The site on the red algal large ribosomal subunit protein eL14 posed a problem of mixed chemistry. Its strands carried aliphatic side chains among aspartates and basic residues, and the adjoining loops added more positive charge, so a binder had to accommodate nonpolar surface and charges of both signs within a small area.

Target sequence: MTFTRFVEAGRVALVSYGEHLNKLVVIVDILDQNRILVDSPSHGLKRKVINVKRIALTSIKVDDIARGAPVAEVKSKYTAAKVDETFAASGWGKKLAKREKRAALDDFGRFKVMVARMKKSKAINAELAKLKA

Starting design, a 122-residue nanobody: QVQLVESGGGLVQPGGSLRLSCAASGFTINDYFMGWYRQAPGKQRELVARFKRGPPTYYADSVKGRFTISGDNAKNTVYLQMNSLKPEDTAVYYCNAIAIDGSDDGDAYFYWGQGTQVTVSS

A model of the two together, with the target as the first chain:
């Protein structure tokens, strides 16, 4: 059984590897069999050409995006369609957010172990209170 | 210095034909996505046709079967052959080039000509 999401103007996708990993993009145009034109309104990226291999399609589609539509029009329709909110509420969005939260804790956890020597807990507490203010 | 200069526009009766030309300088047309956009009074600019080396990659539904985009690498010129013209085709037509800062992926840079008027009226 195959579910098909089309590479098409208005389709929202997640960058699956490379420089802009895990950023949401909206497809604005299809330039050829391999390359698409994308905007990323929520991440402030300049309009880019990327290879279709570098994205994973979502079920979210922004209606009424003409191929090659102006950046301002795409941003307006993307925002009005509440794309970021819809993705964040999705199972995929929740899973991604959980993974990122766990990774941040692991980094902080490693830092705390290196700094939290029991013999120096008093000095560390003073510095933490200072940094917290 | 990238320049695009359109020509070939004019007044034509419904059912007539025109051939638009876009002479490019500062780059080789074979290396860029070349296309035609049009803007009718009171409307937003829309993509009409596009190609890059090989067959065309896009035609708007409203022009399929009537318009043909092509290129002549020797003259570094892109053409739009427009047949069976309709009043709805009345617009300023703009030549467009898209460059990628990179070989496959990257920032898109758009270059535009100044436009040529096409008027289809009886």

The structures and all effects on binding were estimates from a structure prediction model, presumably reasonable but never measured. Residues were numbered sequentially along each chain, not by an antibody scheme. Each candidate carried mutations in the binder and was compared with the baseline, the best design up to that point.

A108I, in CDR3, lowered predicted binding. The backbone of A108 had hydrogen-bonded to that of target R47, whereas the isoleucine mutant could not be placed reliably on the target. A bulky, β-branched side chain may have fitted poorly where the two main chains met. The starting design remained the baseline.

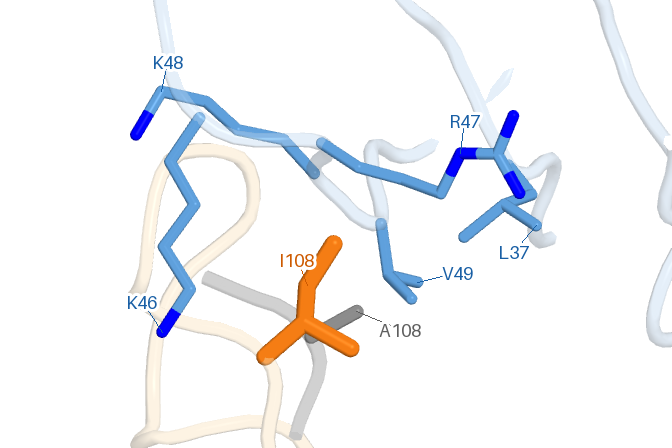
A108I laid onto the earlier pose near target L37 and K46 to V49, with the old side chain gray, the new one orange and target residues blue. Each close-up shows one of several predicted models, with close polar atoms joined by dashes; only those that persist from model to model count as bonds in the text.

In the F33Y/S103D mutant, computed binding was enhanced. In CDR1, F33 had rested against target L31, D32 and R35. Tyrosine gave up R35 but kept the others and hydrogen-bonded to D32, while binder Y109 gained a hydrogen bond to target K46. Position 103 in CDR3 made no lasting contact as either residue. The new polar contacts may have helped, but neither mutation could be credited alone. Both were carried forward.

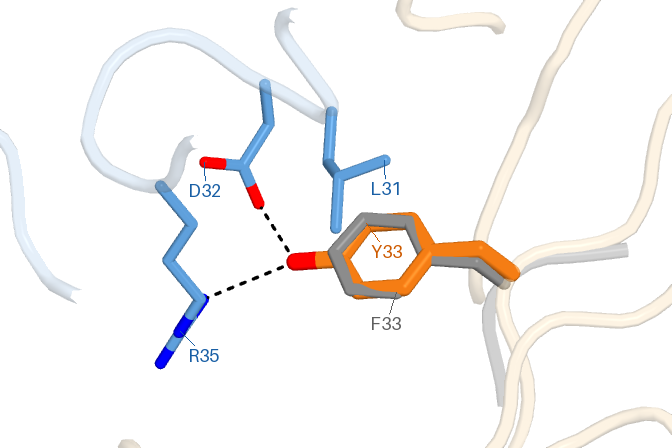
F33Y beside target L31, D32 and R35.

The binder with F110Q was predicted to outbind the baseline. This CDR3 phenylalanine had lain against target L37 and R47, which glutamine only grazed. Binder I98 gained contact with target L31, and the Y109 hydrogen bond disappeared. Removing the ring may have let the loop settle more favorably, with a polar group better suited to the neighboring arginine. F110Q joined the baseline.

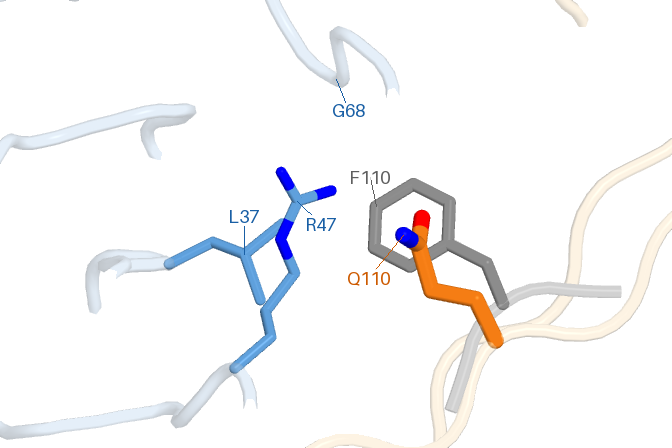
F110Q with target L37, R47 and G68.

According to the structural model, I100M/D107E decreased binding. In CDR3, I100 had touched target R35 and V49, but methionine retained only V49. E107 stayed against target K46 yet lacked the salt bridge that D107 had made with target K48. Since the charge was unchanged, side-chain length probably mattered to that bridge, although either mutation could have caused the decline. Neither was kept.

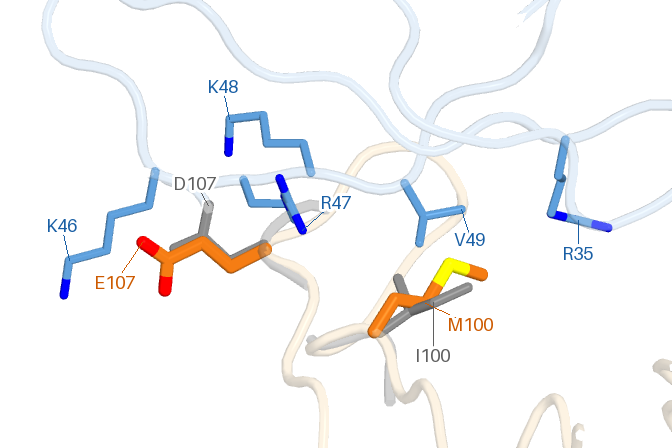
I100M/D107E with target R35 and K46 to V49.

T57I/Y58G/D105R kept predicted binding roughly steady. In CDR2, I57 still touched target D32 but lost threonine's hydrogen bond to the target L31 backbone, and G58 lost tyrosine's contact with target R67. In CDR3, D105 had touched target I50, hydrogen-bonded to the N51 backbone and paired with R54; arginine instead brought positive charge close to R54. Binder D104 also lost a salt bridge to target R35, while Q110 gained a hydrogen bond to the target G68 backbone. The contacts did not explain why these losses cost so little. The baseline was unchanged.

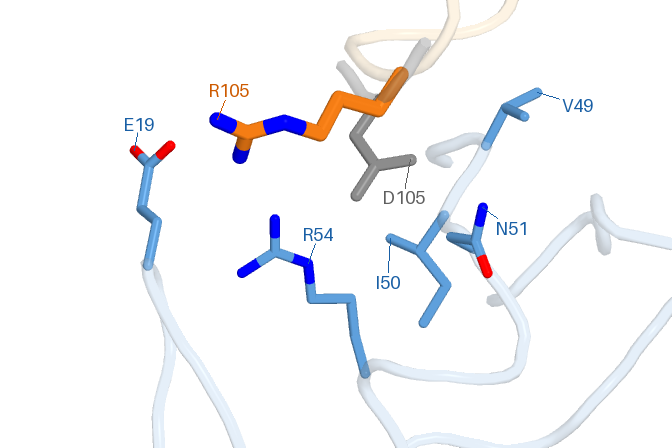
D105R among target E19, V49, I50, N51 and R54.

With P55L, modelled binding was essentially preserved. The CDR2 proline had made no persistent contact, whereas leucine reached target D32. In exchange, binder T57 left target L31 and D32, and binder Y58 left target R67. The loop appeared to have traded one set of contacts for another of similar value, and the mutation was not adopted here.

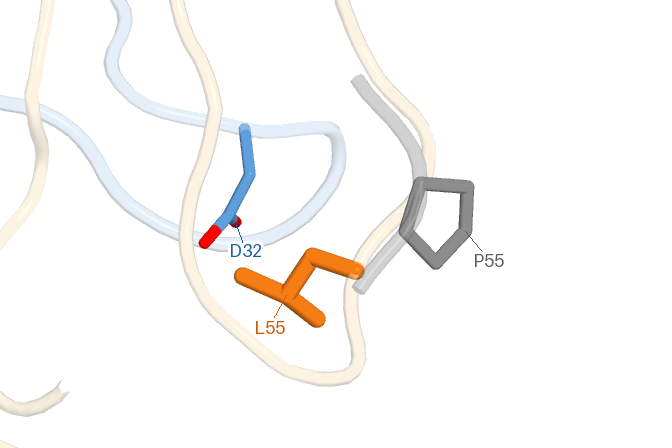
P55L beside target D32, with the old binder laid onto the new pose.

The candidate with D105S approximately matched the baseline in predicted binding. Serine stayed against target I50 but lost the hydrogen bond to target N51 and the salt bridge to target R54. Together with the earlier arginine substitution, this suggested that the ion pair contributed little, as is common when water competes for charged groups. D105 was retained.

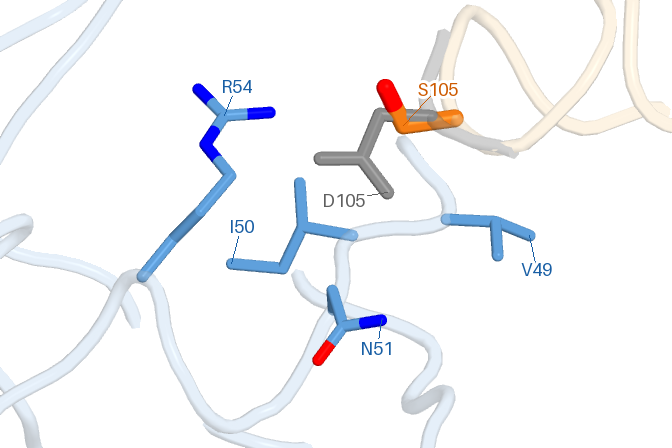
D105S with target V49, I50, N51 and R54.

In the model, the reversion Y33F left binding largely unaffected. Phenylalanine lost the hydrogen bond to target D32 and again contacted target L31, D32 and R35. Binder D104 lost its salt bridge to target R35, and D105 its packing against target R54. The tyrosine hydroxyl thus seemed dispensable in this background, leaving the source of the F33Y/S103D gain unresolved. The baseline kept Y33.

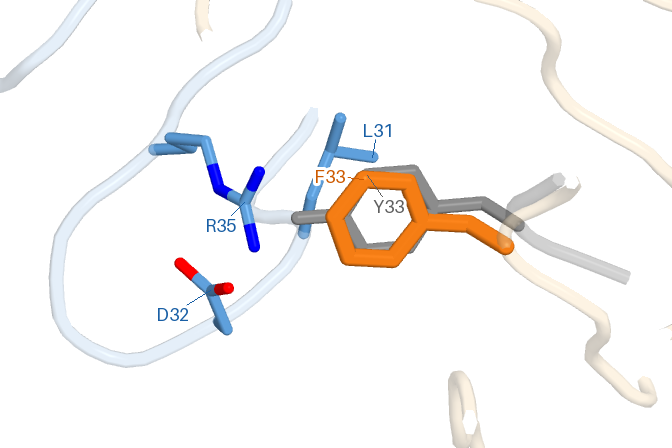
Y33F beside target L31, D32 and R35.

P55L/Y58F/A99G raised predicted binding. L55 again met target D32 as binder T57 lost its contacts, and F58 lacked tyrosine's contact with target R67. Position 99 in CDR3 had no stable partner before or after. Elsewhere, binder D105 no longer packed against target R54, but Q110 hydrogen-bonded to the target G68 backbone and framework W112 settled against that glycine. Because P55L alone had been neutral, the gain probably required Y58F, A99G or a combination, perhaps through a shift of CDR3. All three entered the baseline.

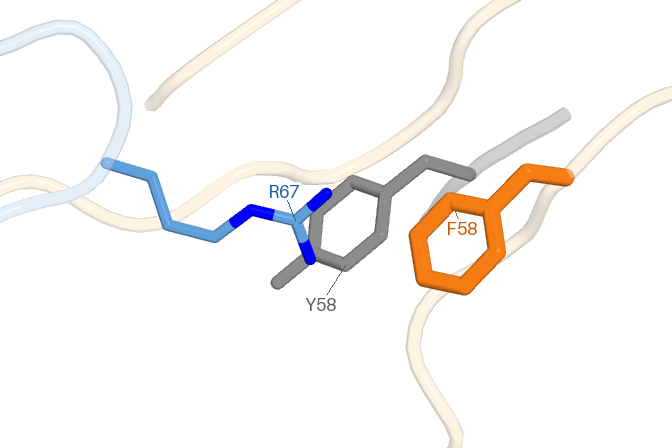
Y58F near target R67.

In the Y33F/L55S/Q110F mutant, computed binding was greatly diminished. F33 exchanged the hydrogen bond to target D32 for contact with target R35, and S55 replaced leucine's packing on D32 with a hydrogen bond to R35. F110 lost the bond to target G68 and only brushed target R47, while binder D104 lost a backbone hydrogen bond to R35. The earlier single mutations at 33 and 110 made Q110F a likelier cause than Y33F, but L55S could not be excluded. The candidate was dropped.

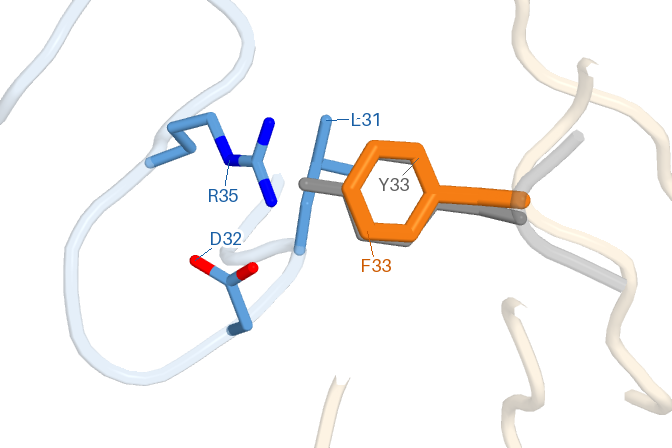
Y33F with target L31, D32 and R35.

The binder with R50L/D104N was predicted to underperform the baseline by a wide margin. In CDR2, R50 had formed a salt bridge with target D29 and a hydrogen bond to the target I30 backbone. Leucine kept only the packing against target L31, although it removed a like charge near target R67. In CDR3, N104 retained the backbone bond to target R35 but replaced the salt bridge with a hydrogen bond, and binder Q110 lost its bond to target G68. Lost charge pairing was a plausible cause, though the two positions were not separated. The baseline stood.

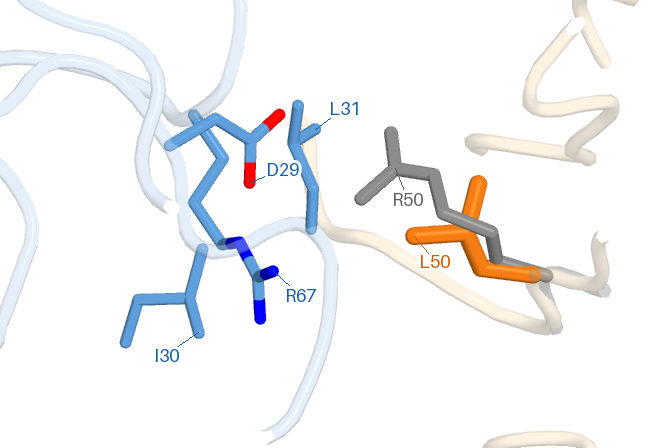
R50L among target D29, I30, L31 and R67.

According to the model, A108E sharply decreased binding. Alanine had paired with the target R47 backbone and nestled against target R47 and K48; with glutamate, no dependable bound arrangement emerged. An acid might have seemed suited to these basic neighbors, but the shared outcome with isoleucine pointed to limited space. A108 was retained.

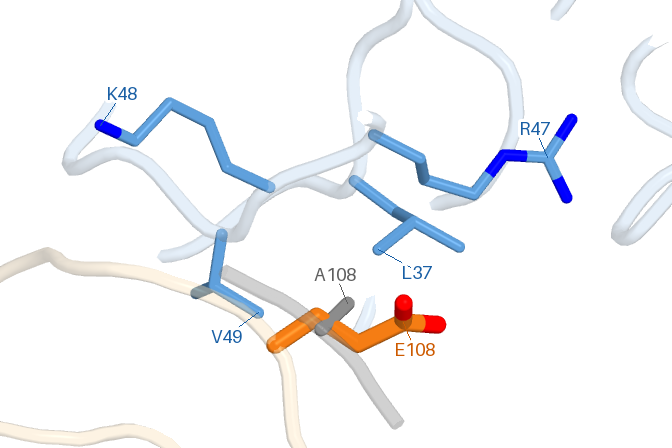
A108E with target L37, R47, K48 and V49.

L55F/G106R/D107N lowered predicted binding. F55 still lay against target D32, and R106 in CDR3 preserved glycine's main-chain hydrogen bond with target V49. N107 remained against target K46 but made a hydrogen bond to K48 in place of the salt bridge. Framework Y37 gained contact with target D29, while binder D104 and D105 lost backbone-mediated bonds to target R35 and N51, respectively. A more positive loop may have suited this basic stretch less well. None of the mutations was kept.

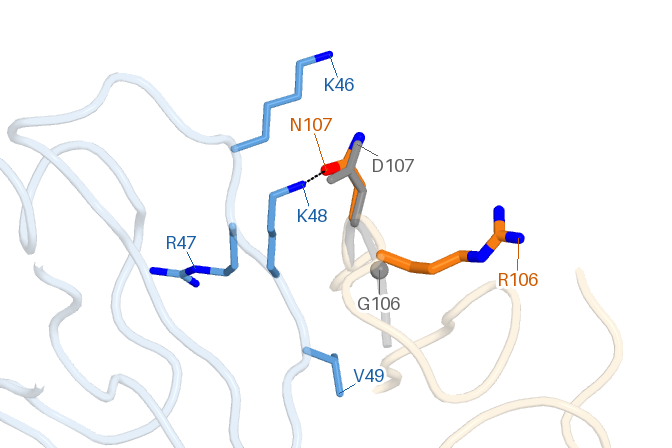
G106R/D107N alongside target K46, R47, K48 and V49.

With L55S/G106L/D107S, modelled binding was severely diminished. S55 hydrogen-bonded to target D32 instead of packing against it. L106 lost the main-chain bond to target V49 and scarcely reached K48, and S107 made only glancing contact with target K46 to K48. Binder D104 also released target R35, and D105 left target I50. This suggested that the CDR3 segment had loosened from the strand, without identifying a single cause. The candidate was discarded.

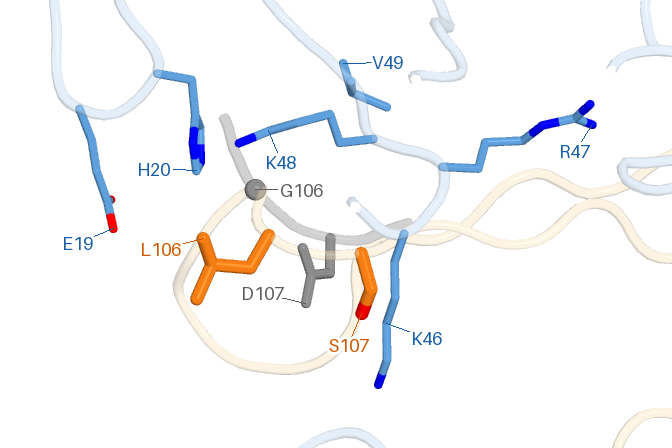
G106L/D107S with target E19, H20 and K46 to V49.

The binder with Q110D was expected to roughly match the baseline. Aspartate traded glutamine's hydrogen bond to the target G68 backbone for a salt bridge with target R47, apparently an even exchange. Q110 was kept.

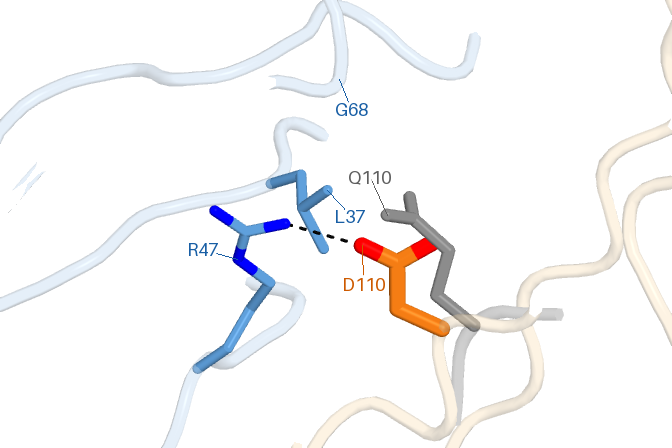
Q110D with target L37, R47 and G68.

The best design overall carried F33Y/P55L/Y58F/A99G/S103D/F110Q. Its predicted binding was far better than that of the starting design, and its interface was modelled with moderate confidence.

Final sequence: QVQLVESGGGLVQPGGSLRLSCAASGFTINDYYMGWYRQAPGKQRELVARFKRGLPTFYADSVKGRFTISGDNAKNTVYLQMNSLKPEDTAVYYCNAIGIDGDDDGDAYQYWGQGTQVTVSS

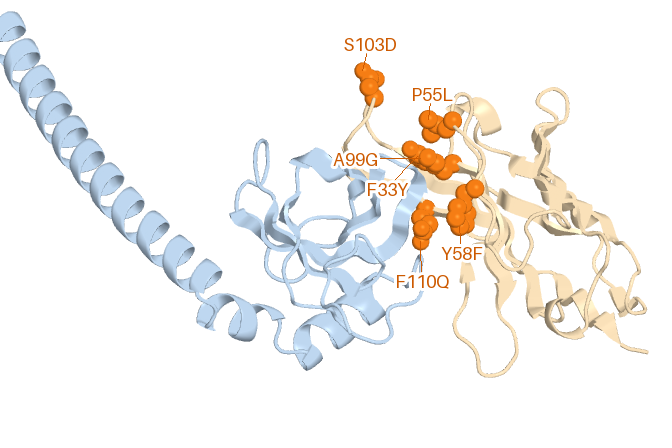
The final complex, with the target pale blue, the binder pale orange and side chains differing from the start as orange spheres.

Taken together, the predictions favored a CDR3 whose backbone paired with target R47 and V49, with alanine at 108 and, less certainly, glycine at 106. They also favored complementary charges, namely binder R50 against target D29, D104 against target R35 and D107 against target K48, although that evidence came from combined mutations. Nonpolar contact came from an aromatic residue at 33 and I98 on target L31, I100 on target V49, and framework L47 and W112 on target R67 and G68, respectively. Position 110 did best with a polar side chain, glutamine or aspartate, while 105 tolerated change. The predictions argued against larger residues at 108, phenylalanine at 110, and combinations that disrupted the salt bridges made by binder positions 50, 104 and 107.